Side-chain substitutions in a minibinder against the toxin Doc

Target, toxin Doc from the Terrabacteria group: MIYYPDLDITLKIYRKVINETGGSYGIRDLGLLEAALARPRATFDGNDLYPTLFAKAAVLAESIAKNHPFIDGNKRMAVVLASIFLERNGYRCSAMQKEWVKFGVELAESKLDLNKIIQWFHLHCQPL

Starting design, a 68-residue minibinder: FKFDDDDDKDDLNERIKESKKAFQKFLKELVKELKSKGFSDKEIKKVVKAAYSMFLAMVGLMIARVNL

The two are predicted to dock like this:
């Protein structure tokens, strides 16, 4: 059974992240946040649209980073929530500081398509 | 002497402090390298902003791992 973060857990994580790392707490668009949380479970004709854990993590990160459901901390939450999703599903995400920074810069500049996000998590997240 | 569940929070705070120190050193080296390669101050500021944002995401992940 795949673990999926719900809205309640997501907002608890978000409050902790903002409280500890700074910024303004707030939800800019609840509908976009709920859509981002639902996207990993999306199906077409009864089949998972995103069938791997890495694809699911990537669409979660992409949706938050691109659609900005929060007032502040969208890129932080994109990375944190996708990483926690993988870790609650049997992976450990770790990378050198250089690799995290490169990923963050590319994500902020919208230079990453979905496949590149999938590859990044696949490269840097290993089975427990 | 024994502490309650807060032992993990004390370790977390020390790890965050160490990570901040390492990140500040990394950032200084990154800025020096970008200047030597001829990047403008404006380009360097953009990279530094993104680097700092990702450092904060890494701190957020450390916090989430301990508290969730």
């Amino acid at each position: 059974m795949i673990y999926y973060p719900d809205l309640d857990i997501t907002l608890k994580i978000y409050r902790k992240v903002i409280n500890e790392t700074g910024g303004s707490y707030g939800i800019r668009d609840l509908g976009l946040l709920e859509a981002a949380l639902a996207r990993p479970r999306a199906t077409f004709d009864g089949n998972d649209l995103y069938p791997t854990l890495f694809a699911k993590a990537a669409v979660l990160a992409e949706s938050i980073a691109k659609n900005h459901p929060f007032i502040d901390g969208n890129k932080r939450m994109a990375v944190v929530l996708a990483s926690i999703f993988l870790e609650r599903n049997g992976y450990r995400c770790s990378a050198m500081q250089k690799e995290w920074v490169k990923f963050g810069v590319e994500l902020a500049e919208s230079k990453l398509d979905l496949n590149k996000i999938i590859q990044w998590f696949h490269l840097h997240c290993q089975p427990l | 002497f024994k502490f309650d569940d807060d032992d993990d929070k004390d370790d977390l705070n020390e790890r965050i402090k160490e990570s901040k120190k390492a990140f500040q050193k990394f950032l200084k080296e990154l800025v020096k390298e970008l200047k030597s390669k001829g990047f403008s101050d404006k380009e360097i500021k953009k990279v530094v902003k993104a680097a700092y944002s990702m450092f904060l995401a890494m701190v957020g992940l450390m916090i989430a791992r301990v508290n969730l």

The site is largely helical. It includes a hydrophobic surface formed by the target's V79, V80, I84, W100, V101 and V105, along with the charged K16, E20, R76, E87, R92, K98 and E109. The binder lays its second helix across this surface, and its first helix reaches the target's Q97, K98 and V101. All structures and binding outcomes here are computed, not measured.

1. The first substitution evaluated is R65Q, and the resulting binder is predicted to bind more loosely than the starting design. The binder's R65 forms a salt bridge with target E87 and a hydrogen bond to the backbone of target C93, despite the like charge of target R92 nearby. The variant cannot be placed reliably, perhaps because the shorter, neutral glutamine gives up that charge pairing.

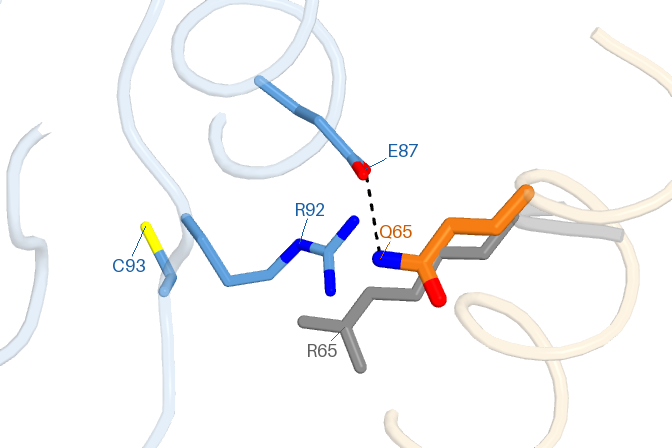
R65Q beside target E87, R92 and C93, with the old side chain gray, the new one orange and target residues blue. The close-ups each come from a single predicted structure, whose polar contacts are dashed; the discussion ignores those that don't recur across predictions.

2. If we introduce A50F, we see weaker predicted binding. The alanine, in the second helix, rests against target V105. With phenylalanine the binding geometry is uncertain; a rigid ring may be too bulky here.

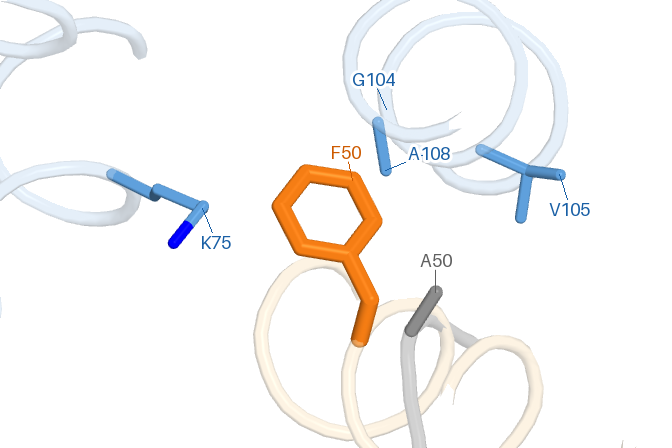
A50F with target K75, G104, V105 and A108.

3. With G60L in place, the modelled binder appears to underperform the starting design. The glycine only grazes target V17, T21 and V80, which might suggest a cavity to fill. Yet the leucine variant has no dependable placement, so the absence of a side chain may be what lets the helix approach closely.

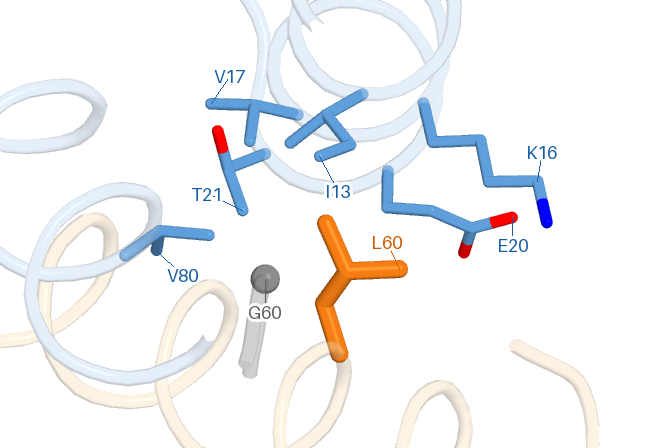
G60L with target I13, K16, V17, E20, T21 and V80.

4. The A22L/M54L/I63D variant is dropped, as it is predicted to bind worse. Originally, A22 brushes target Q97, M54 nestles among target V79, W100, V101 and G104, and I63 lies against target E20. An aspartate could repel that glutamate, but the variant's structure is uncertain and no single substitution can be blamed.

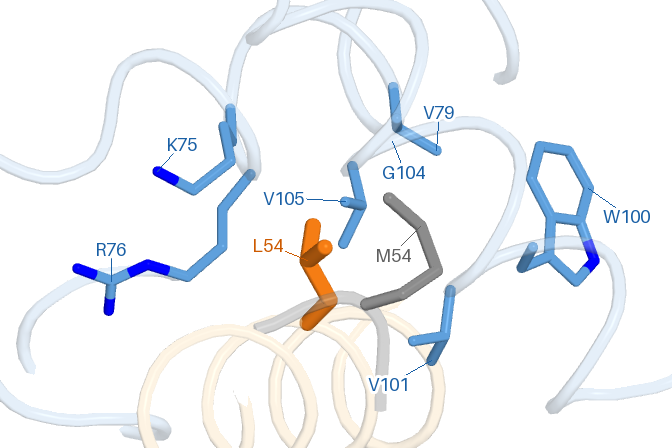
M54L with target K75, R76, V79, W100, V101, G104 and V105.

5. With L61I, the binder is expected to bind much more tightly, and this becomes the best design so far. Leucine contacts target S83 and I84, whereas isoleucine contacts V80 and S83. Branching nearer the backbone seems to fit this hydrophobic patch better. The binder's L68 also reaches target I9, although binder R65 loses its hydrogen bond to the target backbone.

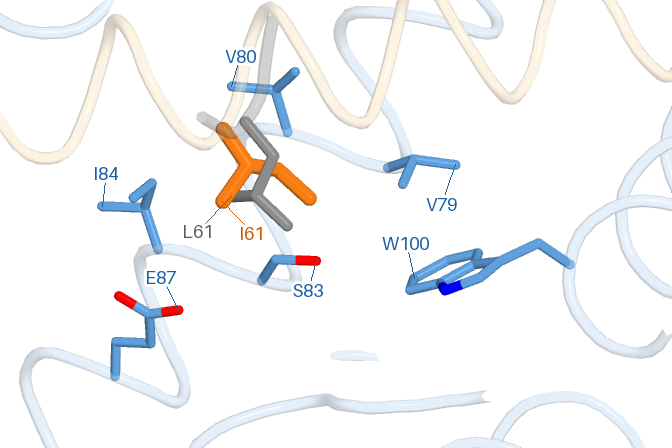
L61I with target V79, V80, S83, I84, E87 and W100.

6. Next comes I63M, which gives a far looser predicted binder than the best design so far. Isoleucine now spans target K16, V17 and E20, but methionine keeps only E20. The binder's A64 also parts from target I13, and its L68 from target I9 and R88, suggesting that the compact, branched side chain helps seat the end of the helix.

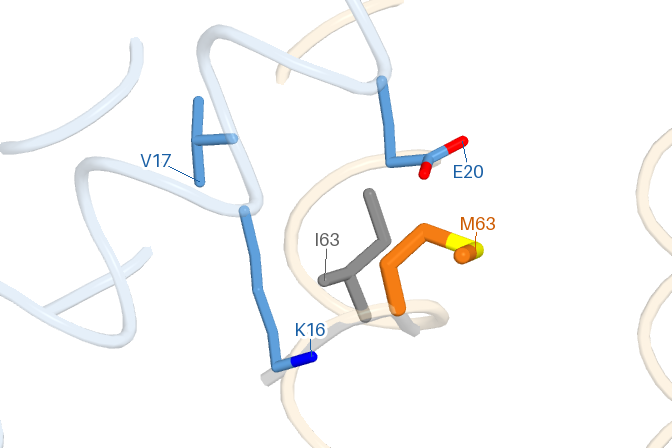
I63M with target K16, V17 and E20.

7. If we introduce S53E, predicted binding tightens, and the substitution is carried forward. Serine hardly reaches target R76, while the longer, negatively charged glutamate forms a salt bridge with it. This pairing apparently outweighs the loss of binder R65's contact with target R92 and binder N67's hydrogen bond to target K16.

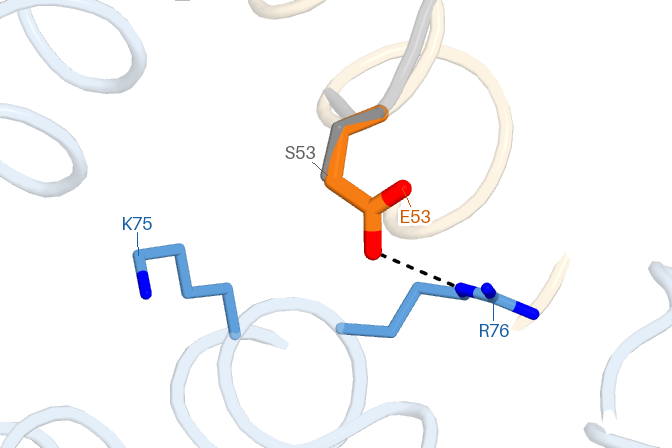
S53E with target K75 and R76.

8. With M54F/I61L/N67Y in place, the binder appears to fall far short of the best design so far in predicted affinity. F54 keeps target W100 but trades V79 and G104 for Q97. The restored L61 moves from target V80 back to I84, undoing an earlier gain, and binder I63 loses target V17. Y67 adds a hydrogen bond to target K16, which the asparagine already touches, but any benefit is hidden within the combination.

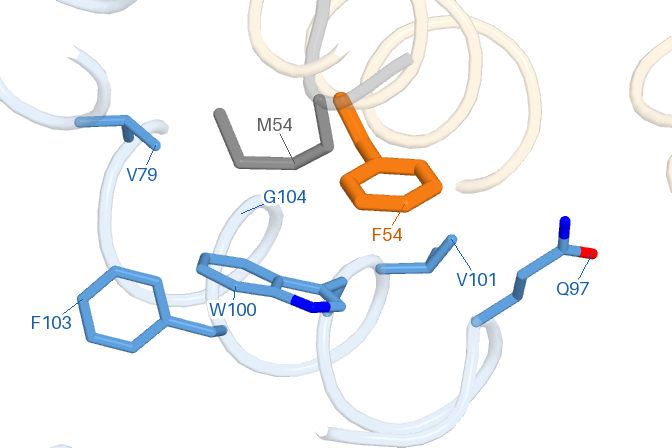
M54F with target V79, Q97, W100, V101, F103 and G104.

9. The I16K variant is set aside, with weaker computed binding. In the binder's first helix, isoleucine leans on target E20, and lysine turns this contact into a salt bridge. Binder N67 also regains its hydrogen bond to target K16, but binder I63 slips off target V17. The new polar contacts may not repay the lost hydrophobic packing.

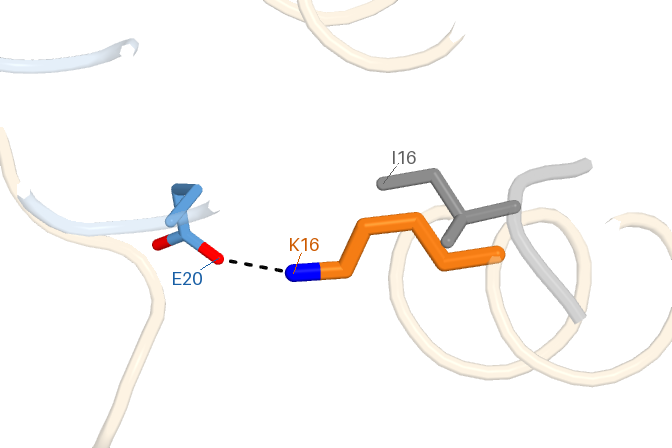
I16K with target E20.

10. With M54F alone, the binder is expected to bind far less tightly. Again the ring touches target Q97 and W100 and abandons V79 and G104, so this substitution is enough for a large loss without its partners from trial 8. Methionine, slender and flexible, probably enters a recess that the ring cannot.

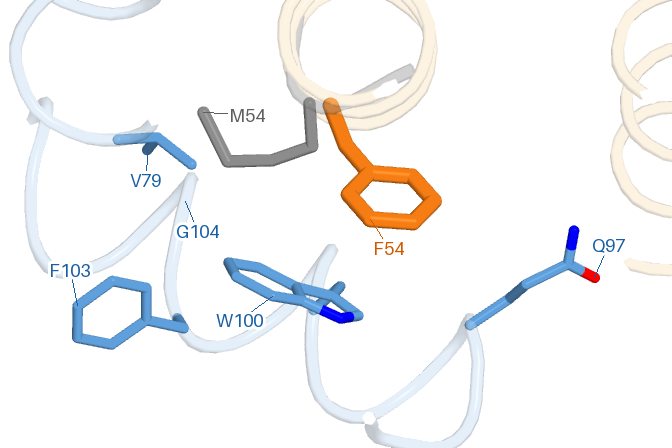
M54F with target V79, Q97, W100, F103 and G104.

11. The substitution under evaluation is M58W, and the result is a looser predicted binder than the best design so far. Methionine rests on target W100, whereas tryptophan makes no lasting contact with the target, and binder I63 loses target V17. The large indole may not fit where the flexible chain lies.

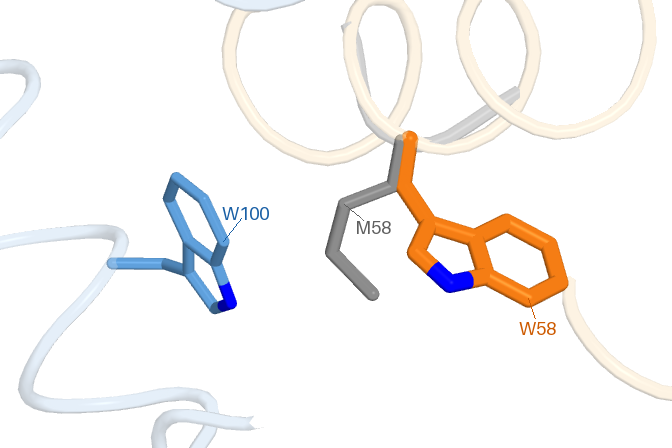
M58W with target W100.

12. If we introduce A51L/M54D/A57R, we see much weaker predicted binding. Beforehand, A51 meets target V101, M54 meets target V79, W100 and G104, and A57 meets target R76 and V79. The variant's position is unresolved. Crowding at either alanine site, a charge in methionine's hydrophobic recess, or repulsion from target R76 could each contribute.

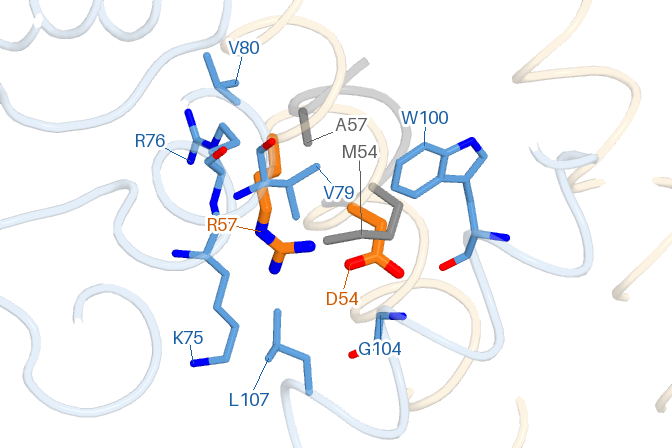
M54D and A57R, laid onto the earlier design's pose, with target K75, R76, V79, V80, W100, G104 and L107.

13. With N13R/F39L/A50I in place, the binder appears roughly to match the best design so far in predicted binding, and is not adopted. Binder positions 13 and 39 make no persistent target contact before or after. I50 touches target G104 as well as V105, while binder R65 regains target R92 and binder I63 loses target V17. In this combination, position 50 tolerates a moderately larger side chain.

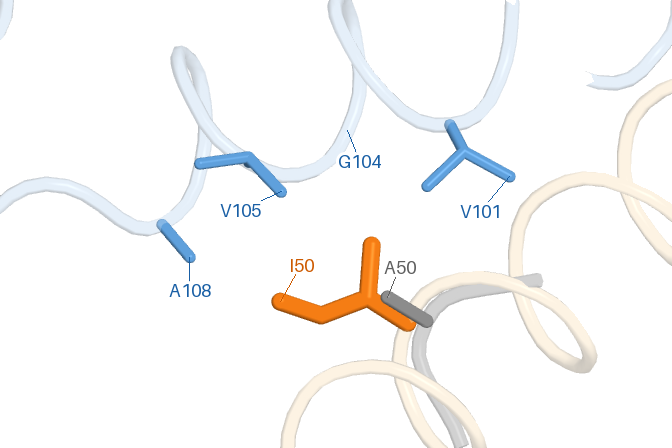
A50I with target V101, G104, V105 and A108.

14. The A50D/I63T/A64F variant is rejected, being predicted to bind far worse. It alters the hydrophobic contacts of A50 with target V105, I63 with target K16, V17 and E20, and A64 with target I13 and I84. No trustworthy structure emerges. Added polarity at 50 and 63 and added bulk at 64 are plausible causes that cannot be separated.

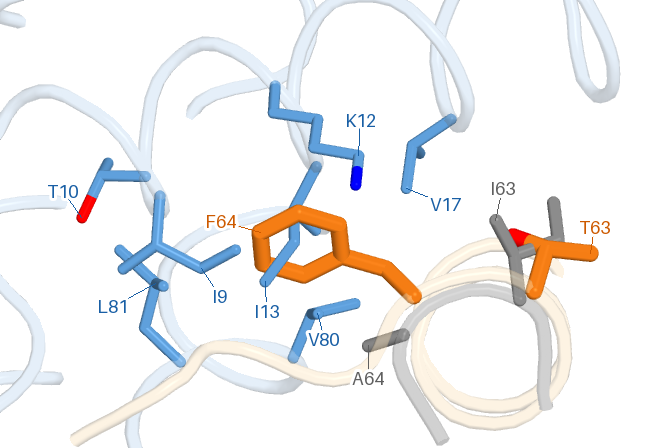
A64F and I63T, laid onto the earlier design's pose, with target I9, T10, K12, I13, V17, V80 and L81.

15. With N13R/L56K/M58Q, the binder is expected to bind more tightly, and all three substitutions are kept. Q58 preserves methionine's contact with target W100 and adds a hydrogen bond to target Q97. K56 lies against target T21 and R76 as leucine does, though it brings a like charge near R76, and binder R13 stays clear of the target. Elsewhere, binder K20 gains a salt bridge with target E20, and binder L30 reaches target V101. The new polar pairings may explain the gain, but no substitution is isolated.

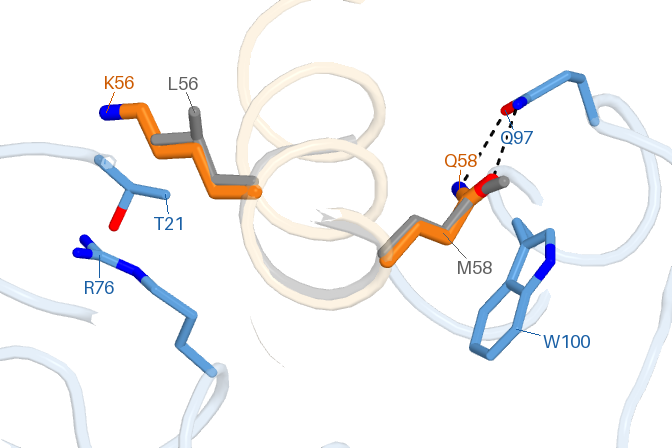
L56K and M58Q with target T21, R76, Q97 and W100.

16. We now evaluate K46Y, and the resulting binder is predicted to be about as tight as the best design so far, so lysine stays. Lysine both lies against target E109 and forms a salt bridge with it; tyrosine keeps only the packing. Either the bridge contributes little or the ring compensates.

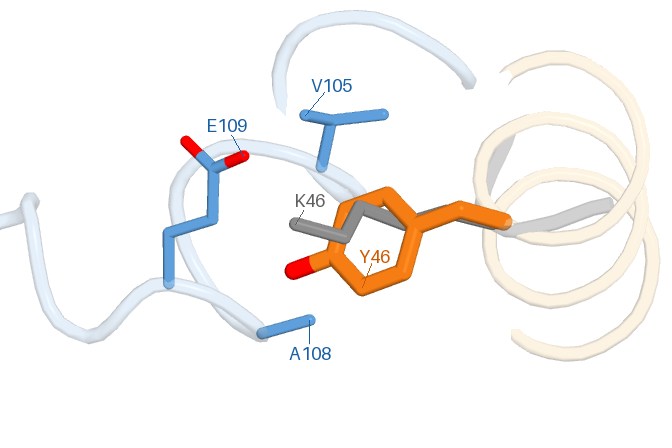
K46Y with target V105, A108 and E109.

17. If we introduce K20R, predicted binding holds roughly steady, and lysine is retained. Either side chain on the binder's first helix forms a salt bridge with target E20, so the two positive groups seem interchangeable here.

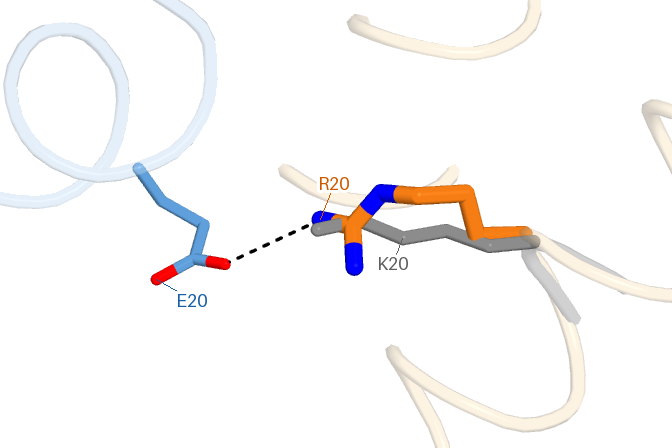
K20R with target E20.

18. With A57D in place, the modelled binder appears to bind much less well than the best design so far. Aspartate still touches target R76 and V79, as alanine does, but forms no salt bridge with the arginine. The binder's E53 and K46 lose their bridges to target R76 and E109, and its M54 loses target V79. A carboxylate pressed against valine probably unsettles this stretch of helix.

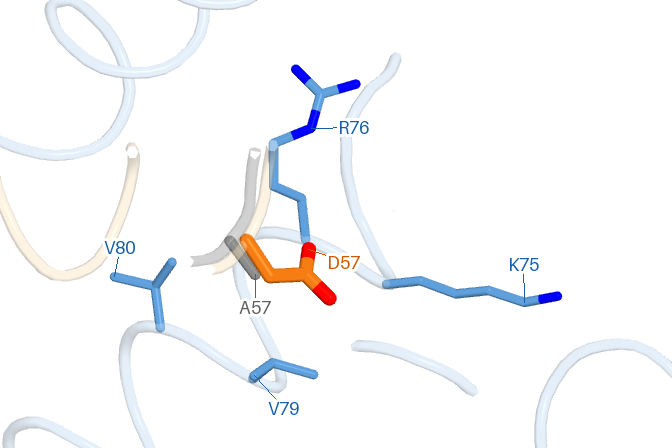
A57D with target K75, R76, V79 and V80.

The best design overall is that of trial 15, carrying N13R/S53E/L56K/M58Q/L61I. It has a confidently modelled interface and is predicted to bind far better than the starting design.

Final design: FKFDDDDDKDDLRERIKESKKAFQKFLKELVKELKSKGFSDKEIKKVVKAAYEMFKAQVGIMIARVNL

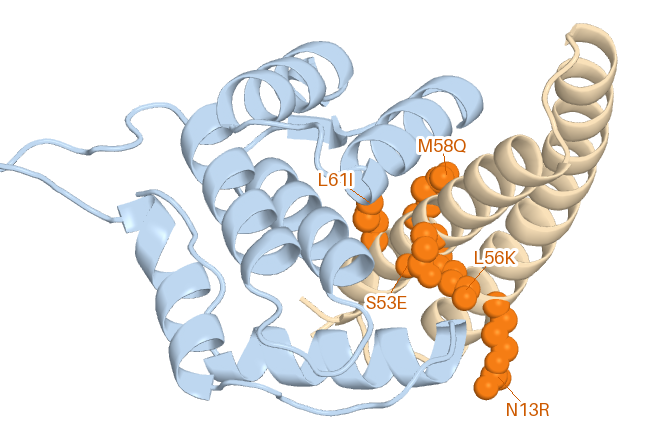
The final complex, with the target pale blue, the binder pale orange and side chains that differ from the start as orange spheres.

The predictions favor a closely fitted second helix whose hydrophobic side chains have the right shape. They prefer methionine at binder position 54, among target V79, W100 and G104; isoleucine at 61, against target V80 and S83; and isoleucine at 63, across target K16, V17 and E20. Small residues suit binder positions 57 and 60. The alanines at 51 and 64 also meet the target, though they are changed only in combinations.

Around this core, the predictions favor glutamate at binder position 53 for target R76, arginine at 65 for target E87, and either lysine or arginine at 20 for target E20. Glutamine at 58, pairing with target Q97, belongs to a favorable combination. They disfavor aromatic rings at binder positions 50, 54 and 58, leucine at 60, aspartate at 57, and trading the packing of I16 for another salt bridge.